Client: What does the starting design look like on its target, the flagellar biosynthesis protein FlgN from Gammaproteobacteria?

Target sequence: MMPSTATQLENVIDNGIDGASRLLACLGRERAALETQDATQLLELAGEKQACLDELEKLEAQRTDLLQQRKLGNDDAGMQRLLDGTRSAANWQRYLDLAARCQAENQTNGAIIRLRHQQISAALAVISGERQSTYGPSGDRPAAQSRALAQA

Starting minibinder: MEDDDEDAKDVFADADDDSRDFPEAAFYRMRYSSRFQDRIYALIITIIELFDALFSGDDPDGPDEIKEIIKELIRELEDVVRRLIRELDED

Predicted complex (target, then binder):
């Protein structure tokens, strides 16, 4: 016997809350690791993050399948119809909040990485300019000058 | 205090007016962007280590090879970053 649509939806939302909560915690730890440049922890967190996202994508496919079986859109209106007569409306709102917070945290972590990319590109430009200026004996001076400026 | 923060937040919200995806799209985009972020960060670490080697080394032949490797890695980094930005903008 297959569970009712209401029971299937309740299970998907409950598992989604658990998965999104774990993803949110992982993203917070990722941000801390980015700030301290802990490469080992970042590699471990990348694997954990991908596993959380894999599970959430499977759960979302199950949720959208329930909507499609009722010819409902994947939007607030469709979910209101699907939640009608269930006890899952509060958990659905909690899930939406967690998903939005995960997205915001991931965007912030991405912005940190983009900033570091810009810094690497600027460093390349300095190296290319110093090569063109060829007055130095062998080019050892640029590293010392760059360190002095950063420490000042 | 709260009024100034809300005005700045409204400017950021206008910059991110596509920021609230429904969960399926949000997690799909996060998985996609996260793969690029992980690859970008790995490249950044490697490039930083090569910069340290370049500035610390005294080997005349070594710096030219390290510089060529850095240029190749930065080209790959730029390509990955451009793909990420383009795909976020097209959606």
């Amino acid at each position: 016997m297959m569970p009712s649509t209401a029971t299937q939806l309740e299970n998907v939302i409950d598992n989604g809350i658990d998965g999104a909560s774990r993803l949110l915690a992982c993203l917070g730890r990722e941000r801390a690791a980015l700030e301290t440049q802990d490469a080992t922890q970042l590699l471990e967190l990348a694997g954990e993050k991908q596993a959380c996202l894999d599970e959430l994508e499977k759960l979302e496919a199950q949720r959208t399948d329930l909507l499609q079986q009722r010819k409902l859109g994947n939007d607030d209106a469709g979910m209101q119809r699907l939640l009608d007569g269930t006890r899952s409306a509060a958990n659905w709102q909690r899930y939406l909040d967690l998903a939005a917070r995960c997205q915001a945290e991931n965007q912030t972590n991405g912005a940190i990485i983009r900033l570091r990319h810009q810094q690497i590109s600027a460093a390349l430009a300095v190296i290319s300019g110093e090569r063109q200026s060829t007055y130095g004996p062998s080019g050892d001076r640029p590293a010392a000058q760059s360190r002095a400026l950063a420490q000042a | 205090m709260e009024d100034d923060d809300e005005d700045a937040k409204d400017v950021f919200a206008d910059a991110d007016d596509d920021s609230r995806d429904f969960p399926e799209a949000a997690f799909y985009r996060m998985r996609y962007s996260s793969r690029f972020q992980d690859r970008i960060y790995a490249l950044i670490i490697t490039i930083i280590e090569l910069f340290d080697a370049l500035f610390s080394g005294d080997d005349p032949d070594g710096p030219d090879e390290i510089k060529e490797i850095i240029k190749e890695l930065i080209r790959e980094l730029e390509d990955v970053v451009r793909r990420l930005i383009r795909e976020l903008d097209e959606d």

Consultant: Every structure and binding effect here is a computed prediction, not a measurement. The binder's second helix lies along the target's helices. Near its start, binder Phe22, Pro23 and Phe27 meet a patch including target Leu23, Met79, Trp92 and Tyr95. Farther along, it covers target Ile113, Ile120 and Ile127, while the third helix reaches target His117 and Leu124. This design is our first baseline.

Client: Is the mutant with Pro23Tyr, Tyr41His and Leu54Asn a poorer binder than the baseline?

Consultant: Yes, it is predicted to be poorer. Tyr23 reaches target Arg63 and Met79 but gives up proline's contacts with Tyr95 and Ala99. His41 keeps tyrosine's partners, Asn54 loses target Ile127, and the binder shifts. Lost nonpolar packing may be responsible, but no substitution is isolated.

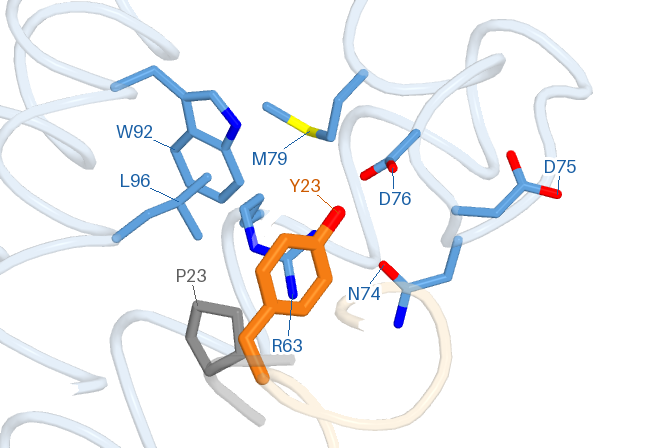
Pro23Tyr, with the old side chain gray, the new one orange and target residues, including Arg63, Met79 and Trp92, blue. Throughout, dashed lines are the polar contacts of just the one model drawn; a bond that most other predictions lack is treated as absent in the text.

Client: Do Phe22Gln and Phe55Tyr disrupt association?

Consultant: Yes, the modelled association is disrupted. Phe22, in the loop before helix 2, rests against target Arg63, Asn74, Asp75, Asp76, Met79 and Trp92, whereas glutamine only grazes Asn74 and Asp75. Position 55 has little contact to lose, so the missing ring at 22 is the likelier cause.

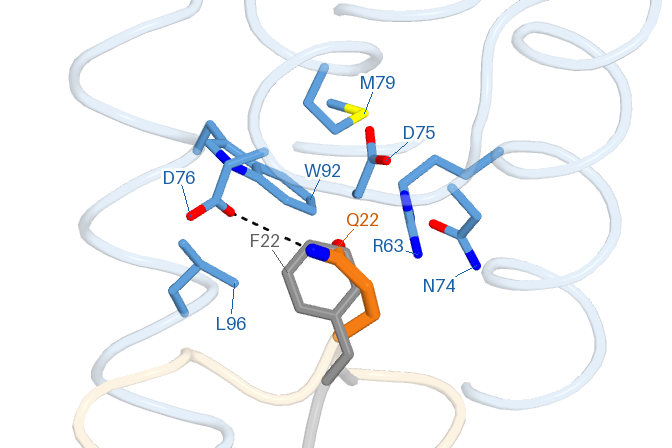
Phe22Gln with target Arg63, Asn74, Asp75, Met79 and Trp92.

Client: In what direction, if any, would Pro60Glu and Ile74Phe move binding?

Consultant: Upward, by prediction, and both enter the baseline. Loop position 60 has no lasting target contact either way. In helix 3, Phe74 keeps isoleucine's packing on target Ile120 and Leu124 and adds Ser121, while binder Glu78 gains a hydrogen bond to target His117. The larger ring plausibly fills this surface better, though Glu60 could contribute indirectly.

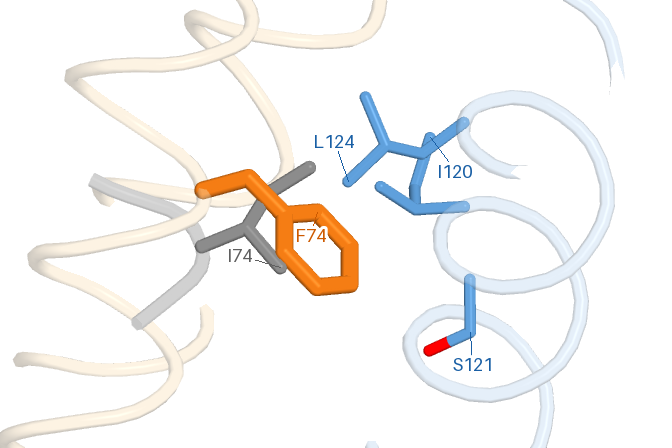
Ile74Phe with target Ile120, Ser121 and Leu124.

Client: Is binding lower or higher after Asp21Ala and Glu24Asp?

Consultant: Neither; predicted binding is essentially the same, so the baseline stays. Ala21 loses a hydrogen bond to target Gln103. Asp24 keeps the bonds to target Glu60 and Asn74 and gains a salt bridge with Arg63, but puts its charge near Glu60's. These effects may cancel.

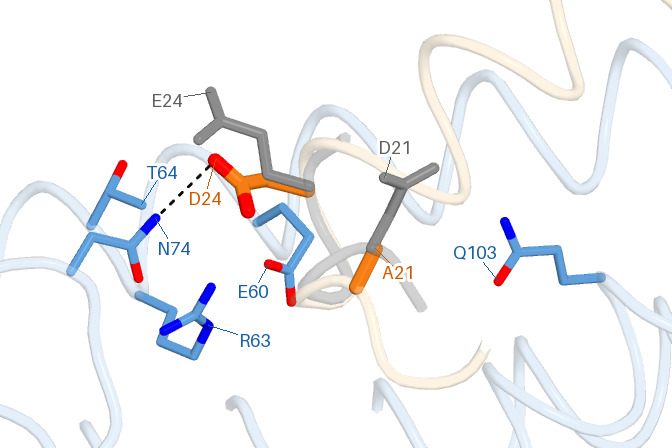
Glu24Asp and Asp21Ala with target Glu60, Arg63, Asn74 and Gln103.

Client: Do Pro23Leu and Tyr41Ser reduce how well the binder holds on?

Consultant: Yes, the computed hold is reduced. Leu23 keeps target Trp92 and Leu96 but loses Tyr95 and Ala99. In mid-helix 2, serine is too small to replace tyrosine's packing on target Leu34, Leu42, Ile113 and Arg116, and a hydrogen bond to Leu34's backbone goes too. Either substitution could be responsible.

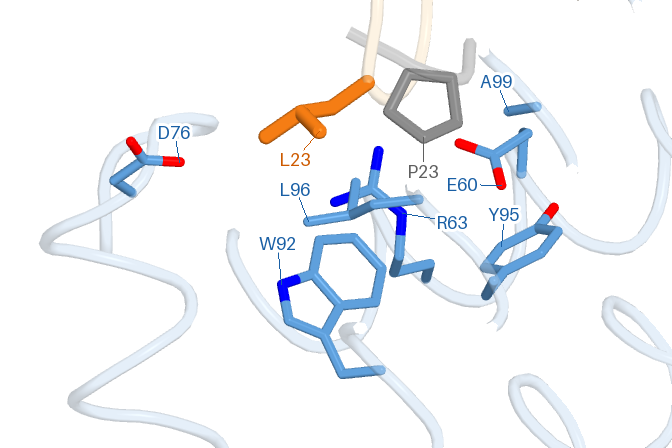
Pro23Leu with target Trp92, Tyr95, Leu96 and Ala99.

Client: Claim: the mutant with Glu24Gln and Tyr28Leu binds about as well as the baseline. True or false?

Consultant: True, as predicted, and neither is kept. Gln24 makes glutamate's contacts with target Glu60 and Asn74, suggesting that the charge is dispensable. Tyr28 only brushes target Glu57, so leucine forfeits little.

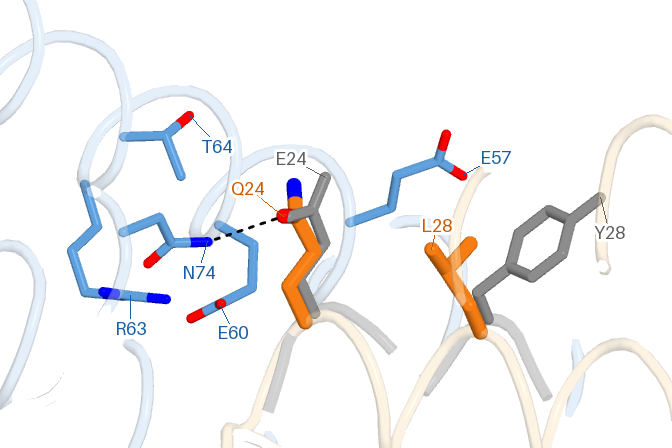
Glu24Gln and Tyr28Leu with target Glu57, Glu60 and Asn74.

Client: Is the mutant with Pro23Leu alone a poorer binder?

Consultant: Yes, the prediction is poorer. Leucine gains target Glu60 but loses Ala99. Its neighbors suffer too: binder Phe22 leaves target Asn74 and Asp75, and binder Glu24 loses its backbone hydrogen bond to target Glu60. Compact, rigid proline probably shapes the start of helix 2 in a way that leucine and tyrosine cannot.

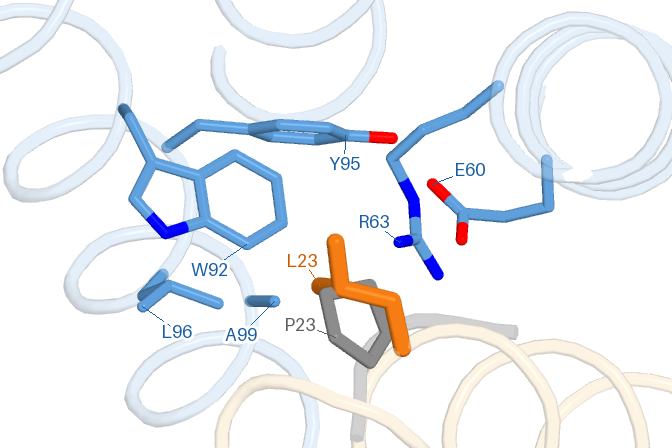
Pro23Leu with target Glu60, Trp92, Tyr95, Leu96 and Ala99.

Client: Do Arg20Gly, Phe27Leu and Met30Ile disrupt association?

Consultant: Yes, predicted association is disrupted, and the binder moves. Phe27 spans target Leu23, Leu53, Leu56, Glu60, Tyr95 and Ala99; leucine retains only Leu56. Ile30 trades target Leu23 for Leu53, and position 20 has no persistent contact either way. The lost ring is the main suspect.

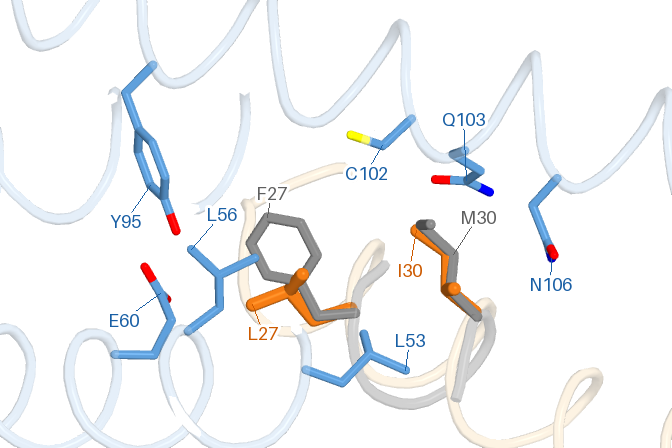
Phe27Leu and Met30Ile with target Leu53, Leu56, Tyr95 and Cys102.

Client: Which way, if any, would Ala26Val and Lys71Gln move binding?

Consultant: Predicted binding stays put, as does the baseline. Valine packs on target Ala99 and Gln103, where alanine only skims Gln103. Position 71 scarcely reaches target Leu124 with either residue. Added contact does not always bring a gain.

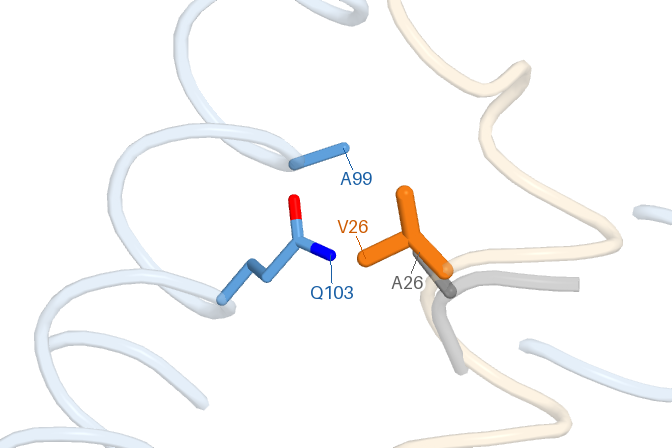
Ala26Val with target Ala99 and Gln103.

Client: Is binding lower or higher after Asp10Trp and Asp21Ser?

Consultant: Neither, in the predictions, so the baseline stands. Position 10, in helix 1, stays off the interface. Ser21 drops the hydrogen bond to target Gln103, as alanine does, which suggests that this bond matters little.

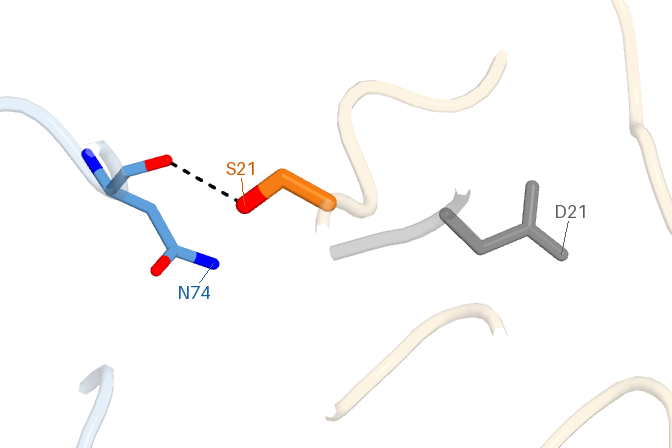
Asp21Ser with target Asn74, the old binder superimposed on the new pose.

Client: Do Arg20Gly, Ile40Met and Ile48Asp loosen the binder's hold?

Consultant: No, the modelled hold becomes firmer, and this mutant becomes the baseline. Met40 packs on target Ile113, which isoleucine hardly reaches. Asp48 exchanges packing on target Ile120 for a salt bridge with Arg116. Gly20 grazes the target's loop, while binder Phe22 moves from target Asn74 and Asp75 toward Leu96, Ala99 and Ala100. Longer reach and charge pairing may both help, but their shares are unknown.

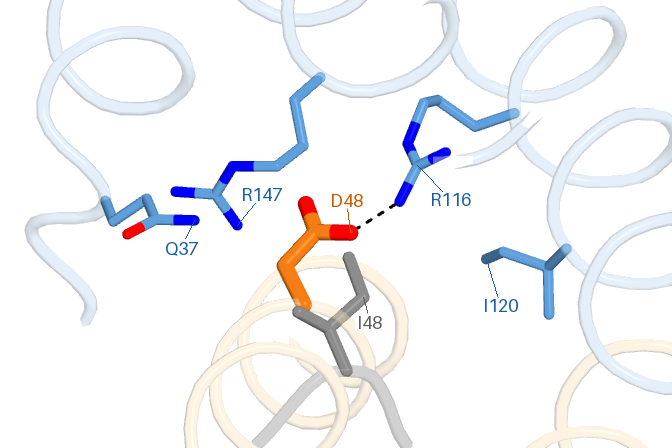
Ile48Asp with target Gln37, Arg116 and Ile120.

Client: Claim: the mutant with Asp52Pro, Leu77Lys and Glu78Asp binds about as well as the baseline. True or false?

Consultant: False; it is predicted to bind worse. Leu77 and Glu78 both lie against target His117, but lysine loses that contact and the shorter aspartate scarcely reaches. Pro52 has no regular target contact, yet could distort helix 2, and the binder does shift. Any of these might contribute.

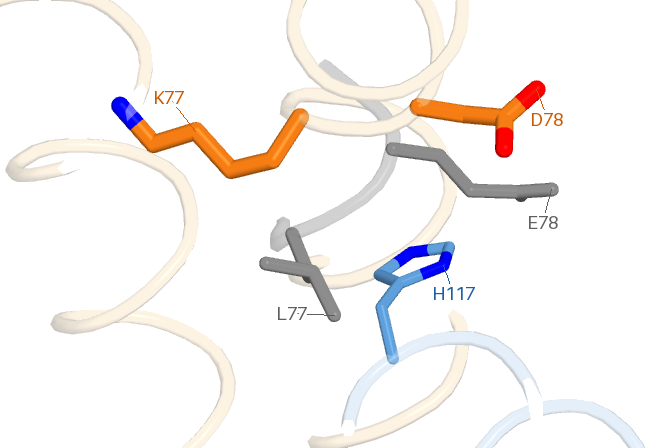
Glu78Asp and Leu77Lys with target His117.

Client: Is the mutant with Asp21Glu and Phe27Leu a poorer binder?

Consultant: Yes, poorer by prediction. Either acid at 21 only brushes target Asn74. Leu27 touches target Leu56 and Glu60 but abandons Leu23, Leu53, Tyr95 and Ala99. Both mutants carrying Phe27Leu fare worse, suggesting that this pocket needs the broad ring.

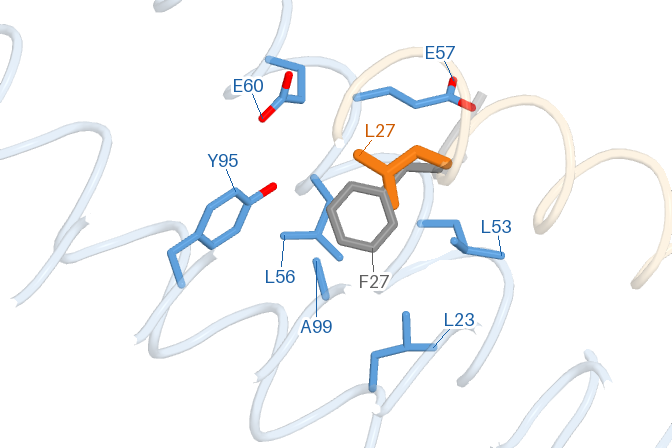
Phe27Leu with target Leu23, Leu53, Leu56, Tyr95 and Ala99.

Client: Do Tyr28Ala and Glu49Asn disrupt association?

Consultant: No, computed association is unaffected, and the baseline is unchanged. Ala28 loses a glancing contact with target Glu57, and Asn49 gains one with target Gln37. Both positions appear peripheral.

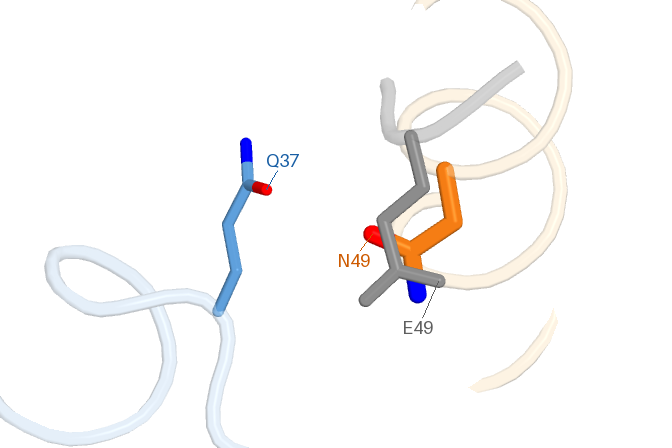
Glu49Asn with target Gln37.

Client: In what direction, if any, would Gly20Glu move binding?

Consultant: No direction is predicted, so glycine stays. Glutamate skims target Gln103 instead of the target's loop, and binder Phe22 returns from target Leu96, Ala99 and Ala100 to Asn74, Asp75 and Asp76. Apparently either placement of that ring serves.

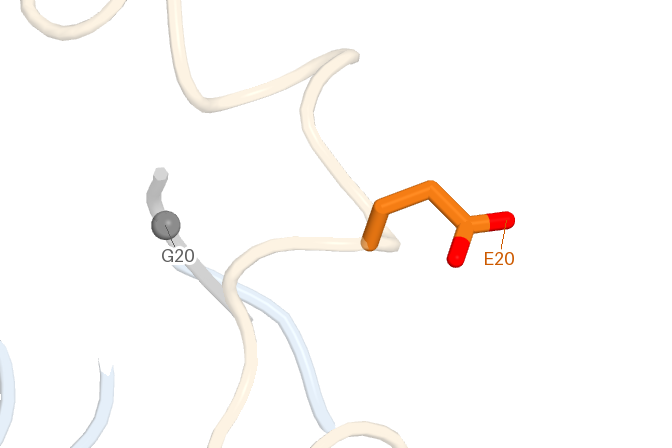
Gly20Glu, with the old binder superimposed on the new pose and no target residue near enough to draw.

Client: Is binding lower or higher after Tyr41Ile?

Consultant: Higher, as modelled, and Ile41 joins the baseline. It gives up tyrosine's packing and hydrogen bond with target Glu30 but keeps Leu34, Leu42 and Ile113. The binder resettles, with its Asp21 bonding to target Gln103 again. A branched, nonpolar side chain may fit this hydrophobic cluster better. That is consistent with the poorer histidine and serine mutants, although those also change Pro23.

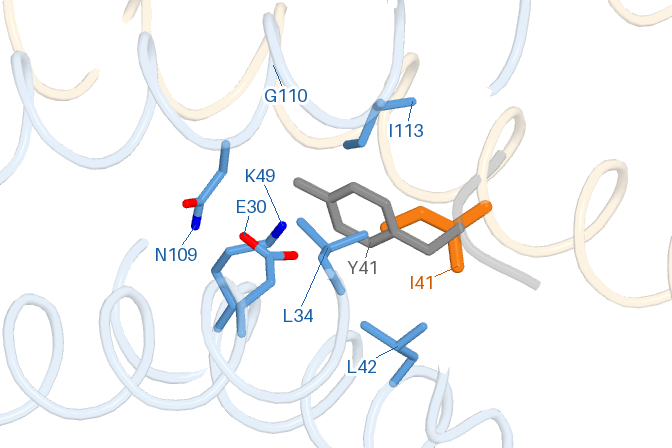
Tyr41Ile with target Glu30, Leu34, Leu42 and Ile113.

Client: Do Met30Ile and Glu78Thr weaken the binder's hold?

Consultant: No, the predicted hold becomes firmer, and both are kept. Ile30 swaps target Leu23 for Leu53 while retaining Cys102, Gln103 and Asn106. Thr78 packs on and hydrogen-bonds to target His117, which glutamate hardly touches in this baseline. Neither is isolated, but Met30Ile's presence here points further to Phe27Leu as the problem in the earlier triple mutant.

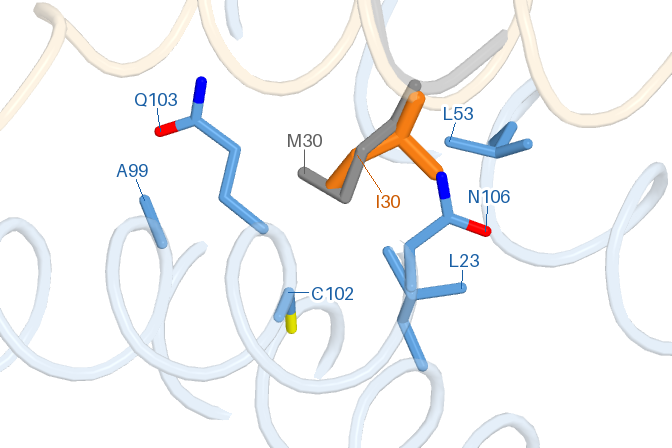
Met30Ile with target Leu23, Leu53, Cys102, Gln103 and Asn106.

Client: Which design is best overall?

Consultant: This last mutant, which is predicted to bind far better than the start, with a confidently modelled interface. It carries Arg20Gly, Met30Ile, Ile40Met, Tyr41Ile, Ile48Asp, Pro60Glu, Ile74Phe and Glu78Thr.

Final sequence: MEDDDEDAKDVFADADDDSGDFPEAAFYRIRYSSRFQDRMIALIITIDELFDALFSGDDEDGPDEIKEIIKELFRELTDVVRRLIRELDED

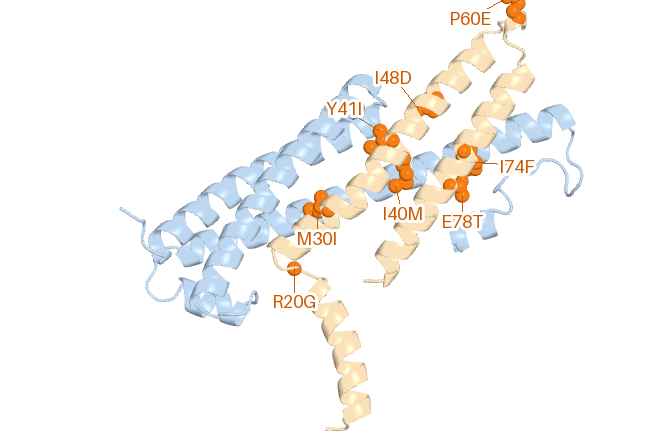
The final complex, with the target pale blue, the binder pale orange and side chains that differ from the start as orange spheres.

Client: So what does this target want from a binder?

Consultant: The predictions favor aromatic rings at binder positions 22 and 27, with proline at 23, against the patch around target Trp92 and Tyr95. Along helix 2, they favor nonpolar side chains: isoleucine at 41 against target Leu34, Leu42 and Ile113, isoleucine at 30 by target Leu53, and methionine at 40 on target Ile113. An acid at 48 pairs with target Arg116. In helix 3, they favor phenylalanine at 74 over target Ile120 and Leu124, with leucine at 77 and threonine at 78 against target His117. Only Pro23 and Ile41 are supported by single substitutions; the rest is inferred from combinations.

Binder positions 21, 24 and 28 tolerate the substitutions tried, as does 20 between glycine and glutamate. The predictions argue against bulkier residues at 23, removing the rings at 22 or 27 and, less certainly, polar residues at 41, lysine at 77 or proline in the body of helix 2.